# Shaping a nanobody interface against an ACB domain

The target, from an ACB domain-containing protein of the Bacillariaceae, had this sequence: MSDLKAKFEEAAEKARVVQGVSNDDKLKLYGLFKQATQGPIGDRARPSLFSPTERAKFDAWAAFDDIDKQTAMTEYVALVATL

The starting binder was a nanobody (VHH): QVQLQESGGGLVQAGGSLRLSCAASGSISDISSMDWDRQAPGKQRELVATIAIGGTIVYADSVKGRFTISRDNAKNTVYLQMNSLKPEDTAVYYCNALQLGPDDRDEKYWGQGTQVTVSS

This is the structural model for those sequences.
Amino acid sequence: MSDLKAKFEEAAEKARVVQGVSNDDKLKLYGLFKQATQGPIGDRARPSLFSPTERAKFDAWAAFDDIDKQTAMTEYVALVATL
Amino acid sequence: QVQLQESGGGLVQAGGSLRLSCAASGSISDISSMDWDRQAPGKQRELVATIAIGGTIVYADSVKGRFTISRDNAKNTVYLQMNSLKPEDTAVYYCNALQLGPDDRDEKYWGQGTQVTVSS
């Protein structure tokens, strides 16, 4: 775990300084980050229609409901590598 | 750092129009969403219009059909075209911006506000 977790944390630091990242990739990174650190979104309520950015973030996390934390870390690292 | 500057407010007769601008300056990689809020005297601050991260546009019911939000991505500027203005639109209008992080942290920015006064 420490090797993958270290790579994940390094990728997150690198991603914070990358410029020109599309909104789709930003949402995907956010969702993978949440899945990797907190696991499935669970029974949390979807935000109001009048909070569309929070809804987009919620949906981005929920999209990874079917993968475990280690898979989410691996996919996060891989996505950051394409940036 | 990101700085937001609203402009375009003023005094206008009912039925008139105003166009608000909000320019973002400073060093940012991208602004993910931009909003207009307003606060009338004695009332809570409320959302007027937003362009969300995915490009979804949402308006408060009270302004649908009268206000149009738009964005010039090259200038990091958002606009609010306000038509058919009513006295109840009188408020301070605030521009807000969000920069989504690749982690659990977002950066949020607020402008100082611009006054819109609609006389009957």

All structures and binding effects described here were predicted by computation, and none was measured. Residues are numbered sequentially along each chain, without an antibody numbering scheme, and belong to the binder unless identified as the target's.

The site was largely helical. The binder's CDR1 loop met target Q19, K26 and T53, while CDR2 lay against target N23, L27, F50, P52 and T53. The acidic CDR3 crossed a surface where basic target residues, including R16, K34 and K57, mingled with nonpolar ones such as target L29 and F33.

## The three loops on the helical face

The first mutant combined I53→W and D106→G. I53 had rested against target N23, L27 and T53, and D106 had formed a salt bridge with target K57. Predicted binding was greatly weakened relative to the starting design, which remained the reference, the best design so far. No reliable binding arrangement emerged. Crowding by tryptophan or loss of the charge pair could have been responsible.

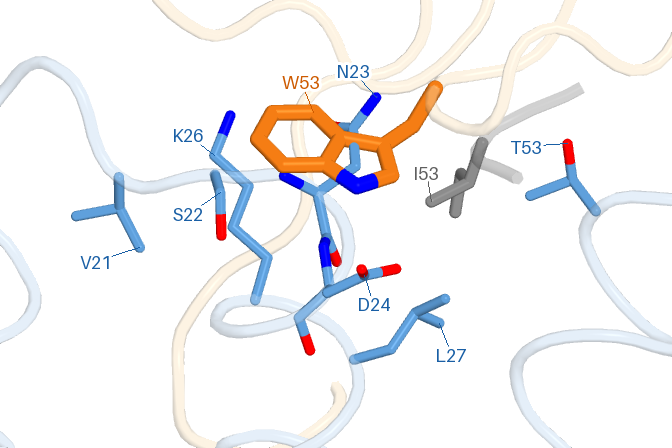
I53→W is laid onto the earlier pose near target N23, L27 and T53, with the old side chain gray, the new one orange and target residues blue. These views use one predicted model apiece and draw its polar contacts as dashes; the description keeps to bonds found in a majority of the models.

P102→F replaced a proline that touched target A15, R16 and L29 and made a backbone hydrogen bond to target Y76. The interface was predicted to bind worse, and the swap was dropped. Phenylalanine reached target V21 and K26 but lost target R16 and Y76. Proline's compact ring probably held the backbone in a shape suited to this spot.

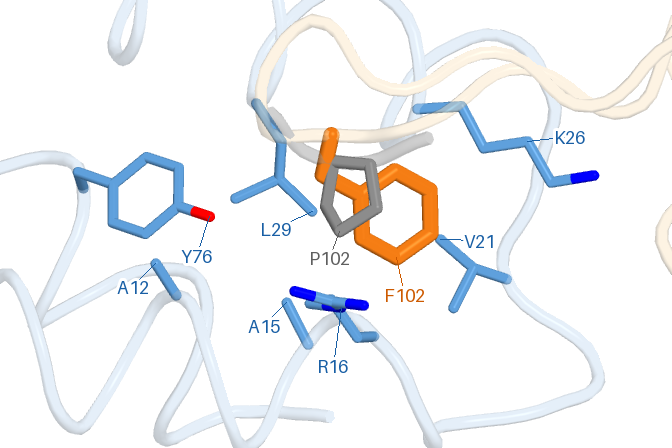
P102→F is shown among target A15, R16, V21, K26, L29 and Y76.

L100→I altered a side chain lying against target K26, L27, Y30 and K57. The mutant was a stronger predicted binder and became the reference. Isoleucine touched target T53 and K57, while T56 gained contact with target P52. D30 traded its salt bridge with target K26 for hydrogen bonds to target G20 and K26. Branching nearer the backbone may have changed how the loops settled.

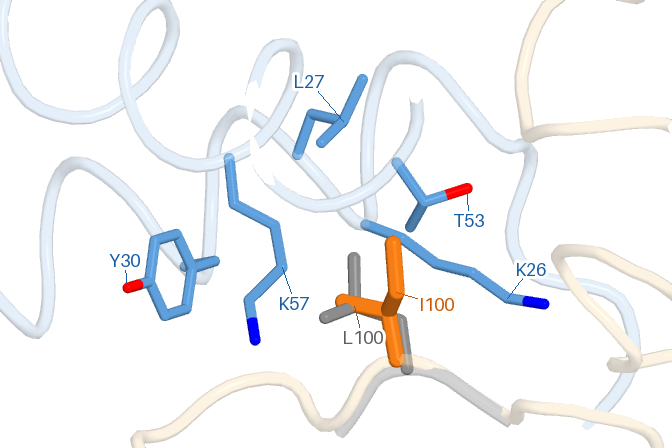
L100→I is shown with target K26, L27, Y30, T53 and K57.

S33→P changed a serine that now only grazed target T53. Set against the reference, this mutant was a weaker predicted binder and was discarded. Proline leaned on target T53 and the I31 backbone bonded to target N23, but D30 lost its new hydrogen bonds. A constrained backbone may have pulled CDR1 out of position.

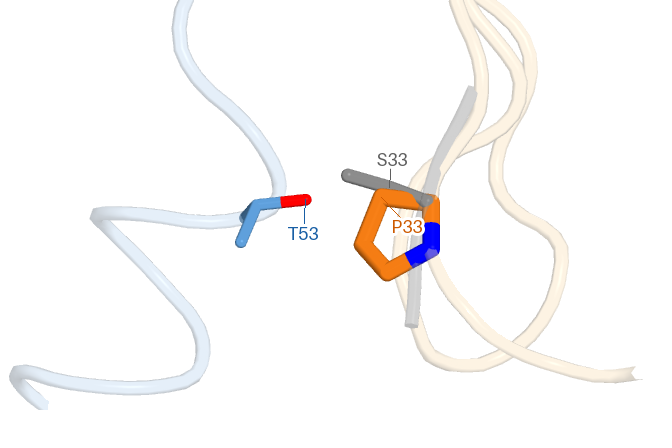
S33→P is shown beside target T53.

L98→F and D103→S came together. L98 had brushed target T53, while D103 touched target F33 and formed a salt bridge with target R16. Computed binding strength shrank sharply, and neither swap was kept. F98 contacted target T53 and K57, whereas S103 retained only target F33. The lost bridge was a plausible cause, although the two effects could not be separated.

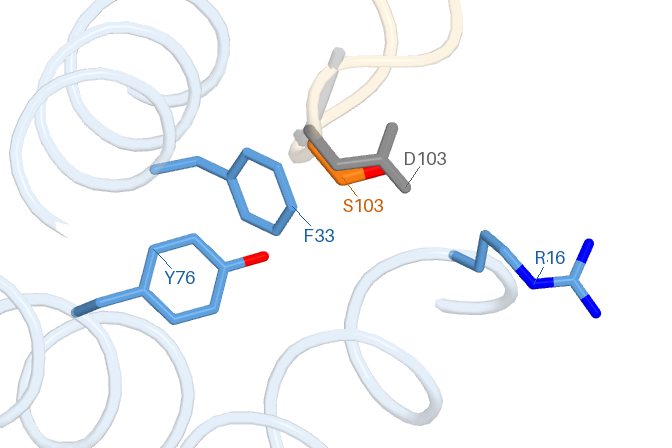
D103→S is shown with target R16, F33 and Y76.

## Around target P52, R16 and K26

T56→I changed a residue resting on target P52, and E107→D shortened one with no steady target contact. When both were introduced, predicted binding improved, making this mutant the reference. I56 stayed on target P52 and D107 formed a salt bridge with target R16, although A52 and I53 lost contact with target T53. A more hydrophobic partner for the proline, a better placed carboxylate, or both could explain the gain.

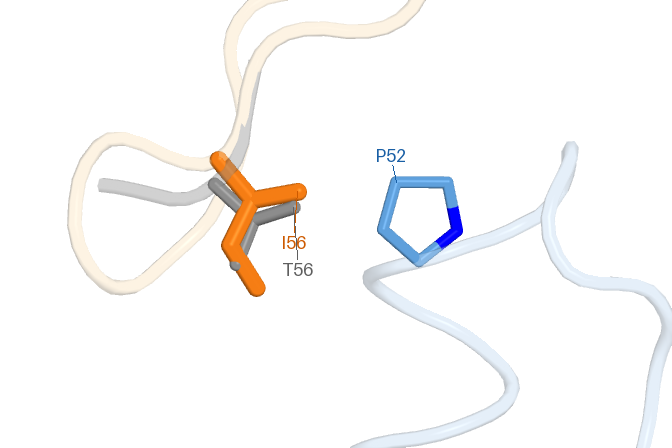
T56→I is shown against target P52.

D103→Y replaced the aspartate that touched target F33 and paired with target R16. The prediction was for much weaker binding, so aspartate stayed. Tyrosine touched target R16 without a salt bridge and left target F33, while P102 and R105 also lost contacts with that arginine. As the serine mutant had suggested, a small acid here probably helped organize the loop.

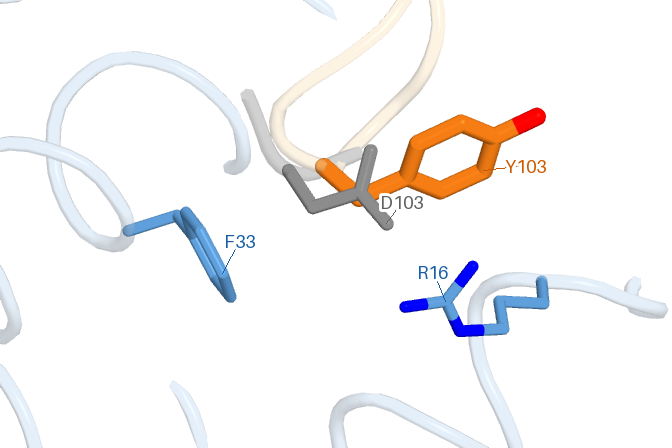
D103→Y is shown with target R16 and F33.

S32→N and Q99→E altered a serine hydrogen-bonded to target N23 and a glutamine that scarcely reached target K26. The modelled interface bound about as well as before, and the reference stood. N32 bonded to both target residues and E99 formed a salt bridge with target K26, but S33 lost a hydrogen bond to target T53. The new polar contacts may merely have repaid that loss and the cost of shedding water.

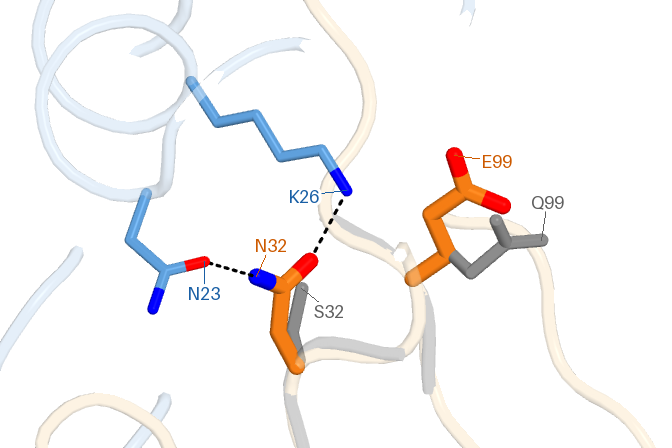
S32→N and Q99→E are shown with target N23 and K26.

L98→F was next paired with I100→V. L98 had skimmed target T53, and I100 now lay against target K26, L27, T53 and K57. This mutant was a weaker predicted binder than the reference and was set aside. F98 settled on target T53, but V100 kept only target K57. Valine may have been too short, though the phenylalanine could also have contributed.

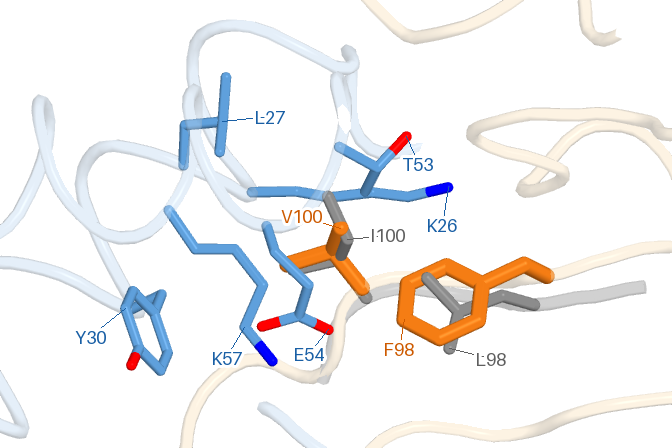
I100→V and L98→F are shown near target K26, L27, T53 and K57.

P102→E and D107→W removed the proline beside target A15, R16, L29 and Y76, along with an aspartate paired with target R16. Against the reference, the mutant was expected to bind far more weakly and was rejected. It could not be placed reliably on the target. Putting a charge on a partly nonpolar patch and replacing a salt bridge with bulk were both plausible costs.

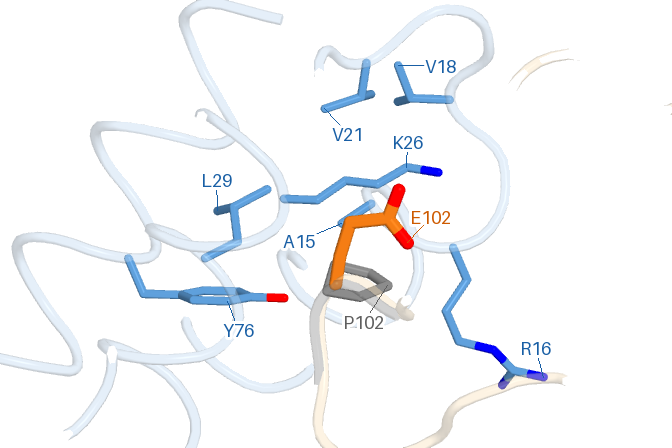
P102→E is shown with target A15, R16, L29 and Y76.

## The surfaces under CDR2 and CDR3

T50→I and D104→V changed residues touching target P52 and F33, respectively. Predicted binding strength fell steeply, and the reference was retained. Both new side chains kept the same partners, so the contacts did not explain the loss. Removing an acid near a basic surface was one possible cause.

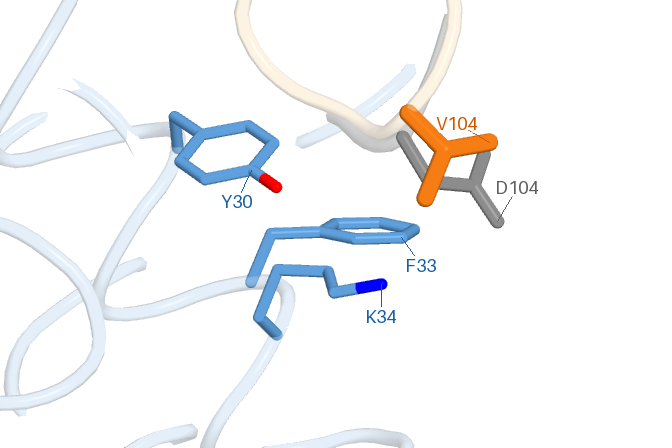
D104→V is shown with target Y30, F33 and K34.

G54→Y added a side chain where glycine had made no lasting target contact. With this swap, predicted binding was essentially unchanged, and the reference stayed. Tyrosine lay against target D24 and L27, hydrogen-bonding to the former, and I53 regained target T53. These gains may have been offset as S33 lost its bond to target T53 and T50 left target P52.

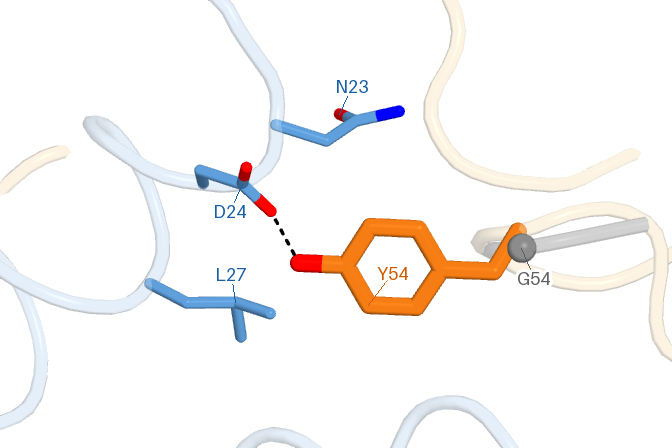
G54→Y is shown with target N23, D24 and L27.

I100→T and D106→S replaced the isoleucine against target K26, L27, T53 and K57 and the aspartate paired with target K57. Computed binding was greatly weakened, and both swaps were dropped. No dependable pose was found. Small polar side chains would presumably sacrifice both hydrophobic packing and charge pairing, but their shares of the loss were unknown.

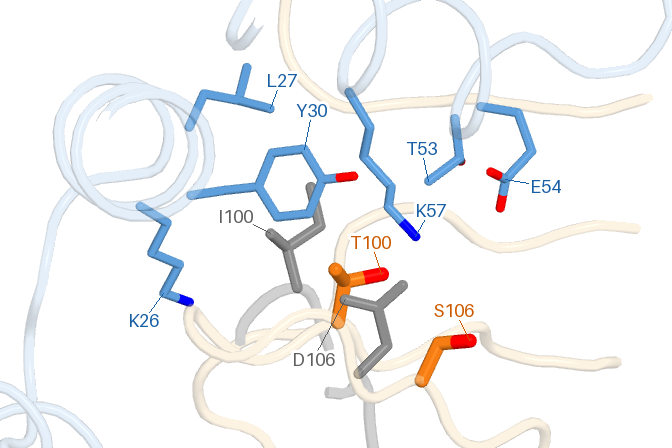
I100→T and D106→S are shown near target K26, L27, T53, E54 and K57.

V58→F and L98→N changed a valine seated on target F50 and P52 and a leucine in marginal contact with target T53. The interface was predicted to bind worse, leaving the reference in place. N98 remained marginal, F58 made no steady contact, and T50 lost target P52. The aromatic ring may have been unable to fit where valine sat, although its effect was not isolated.

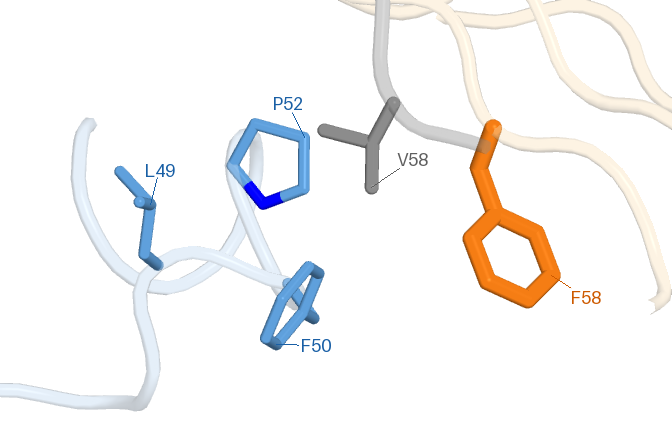
V58→F is shown with target L49, F50 and P52.

M34→E was combined with G54→Y, at two positions lacking steady target contacts. The mutant was a stronger predicted binder than the reference and replaced it. Y54 touched target N23 and L27 and hydrogen-bonded to target D24, while D30 gained target Q19 and I53 regained target T53. Since G54→Y alone had been neutral, M34→E apparently mattered, by itself or together with the tyrosine. E34 had no steady partner on the target, so the contacts did not reveal how.

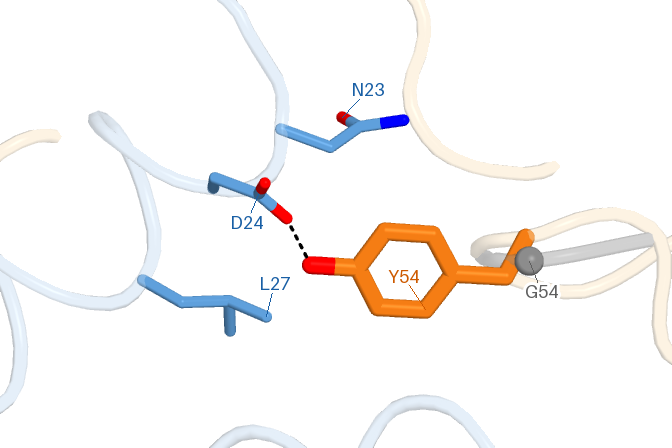
G54→Y is shown beside target N23, D24 and L27.

## Target K57 and the edges of the site

D106→R reversed the charge of a residue paired with target K57 and close to target E54. Set against the reference, it was a far weaker predicted binder and was not kept. The nanobody adopted a different pose, with R106 hydrogen-bonded to the backbone of target G42 and R44. Every mutant lacking D106 had fared far worse, suggesting that attraction to the lysine outweighed repulsion from the glutamate.

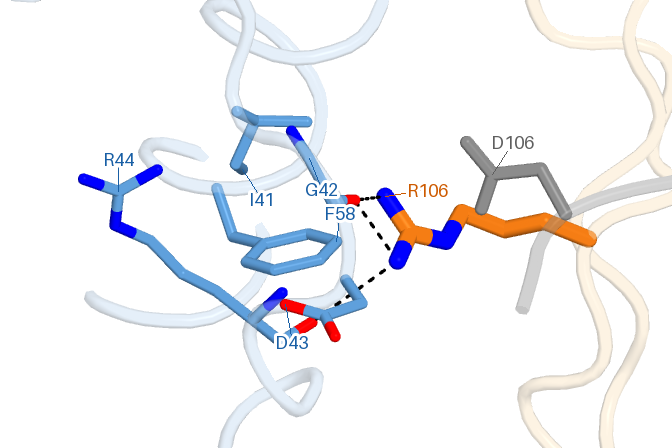
D106→R is shown near target G42, D43 and R44, with the old binder laid onto the new pose.

I28→T changed a CDR1 residue with no steady target contact. Predicted binding strength persisted at about the same level, and the reference was unchanged. Threonine likewise found no partner, probably because this position lay outside the interface.

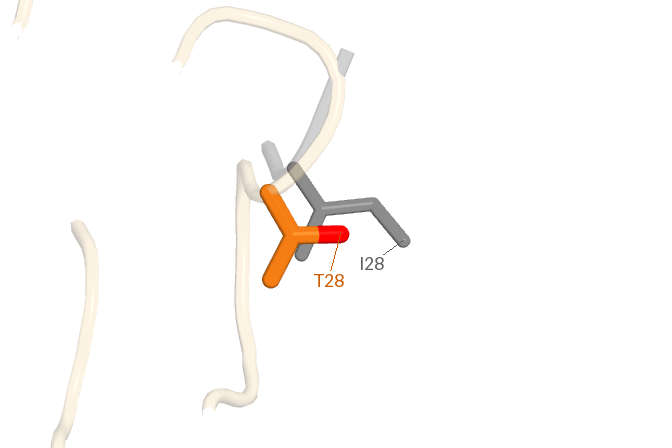
I28→T is shown with no target residue close enough to draw.

V58→R and D106→N replaced the valine on target F50 and P52 and the aspartate bridging to target K57. When they were introduced, predicted binding was greatly weakened, and neither was kept. R58 retained valine's partners, while N106 made only a hydrogen bond to target K57. Losing the negative charge fitted the earlier results at position 106, though arginine on a nonpolar patch may also have hurt.

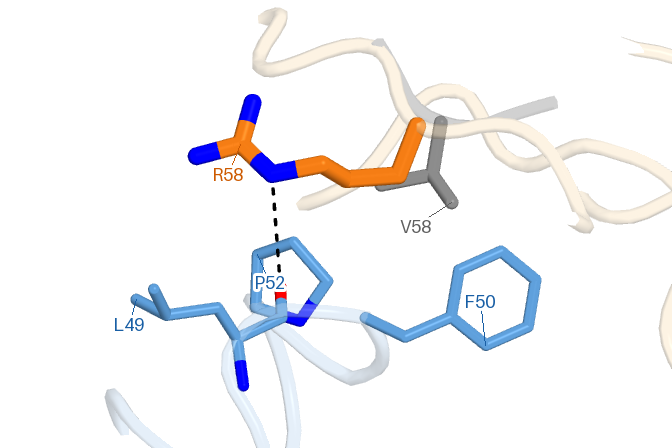
V58→R is shown with target L49, F50 and P52.

## The interface as a whole

The best design carried M34→E, G54→Y, T56→I, L100→I and E107→D. It had a confidently modelled interface and was predicted to bind far better than the starting nanobody.

Its sequence was: QVQLQESGGGLVQAGGSLRLSCAASGSISDISSEDWDRQAPGKQRELVATIAIYGIIVYADSVKGRFTISRDNAKNTVYLQMNSLKPEDTAVYYCNALQIGPDDRDDKYWGQGTQVTVSS

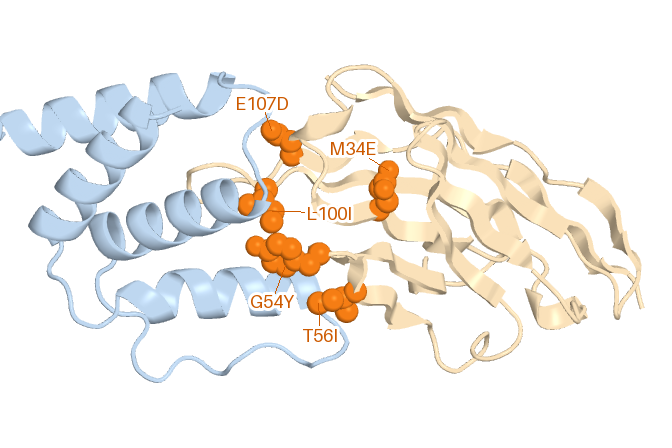
The final complex is shown with the target pale blue, the binder pale orange and the side chains that differ from the start as orange spheres.

The predictions favored an acidic CDR3, with short carboxylates at D103 and D106 facing target R16 and K57, respectively. D107 also paired with target R16, and D104 lay on target F33, though neither was changed alone. The same loop was best served by proline at 102, against target A15, R16 and L29, and by isoleucine over leucine at 100.

In CDR2, the favored design used medium-sized aliphatic side chains: I53 beside target L27 and T53, I56 on target P52, and V58 on target F50 and P52. Y54 reached target D24 but brought a predicted gain only in company with E34. In CDR1, D30 and S32 supplied hydrogen bonds to target G20, N23 and K26.

The predictions argued against neutralizing or reversing the CDR3 acids, replacing P102, or putting proline at 33. Mutants with large aromatics at 53, 58, 98, 102, 103 or 107 all fared worse, although only those at 102 and 103 were examined singly. Extra contacts alone were not enough to raise predicted affinity, particularly when they displaced existing ones.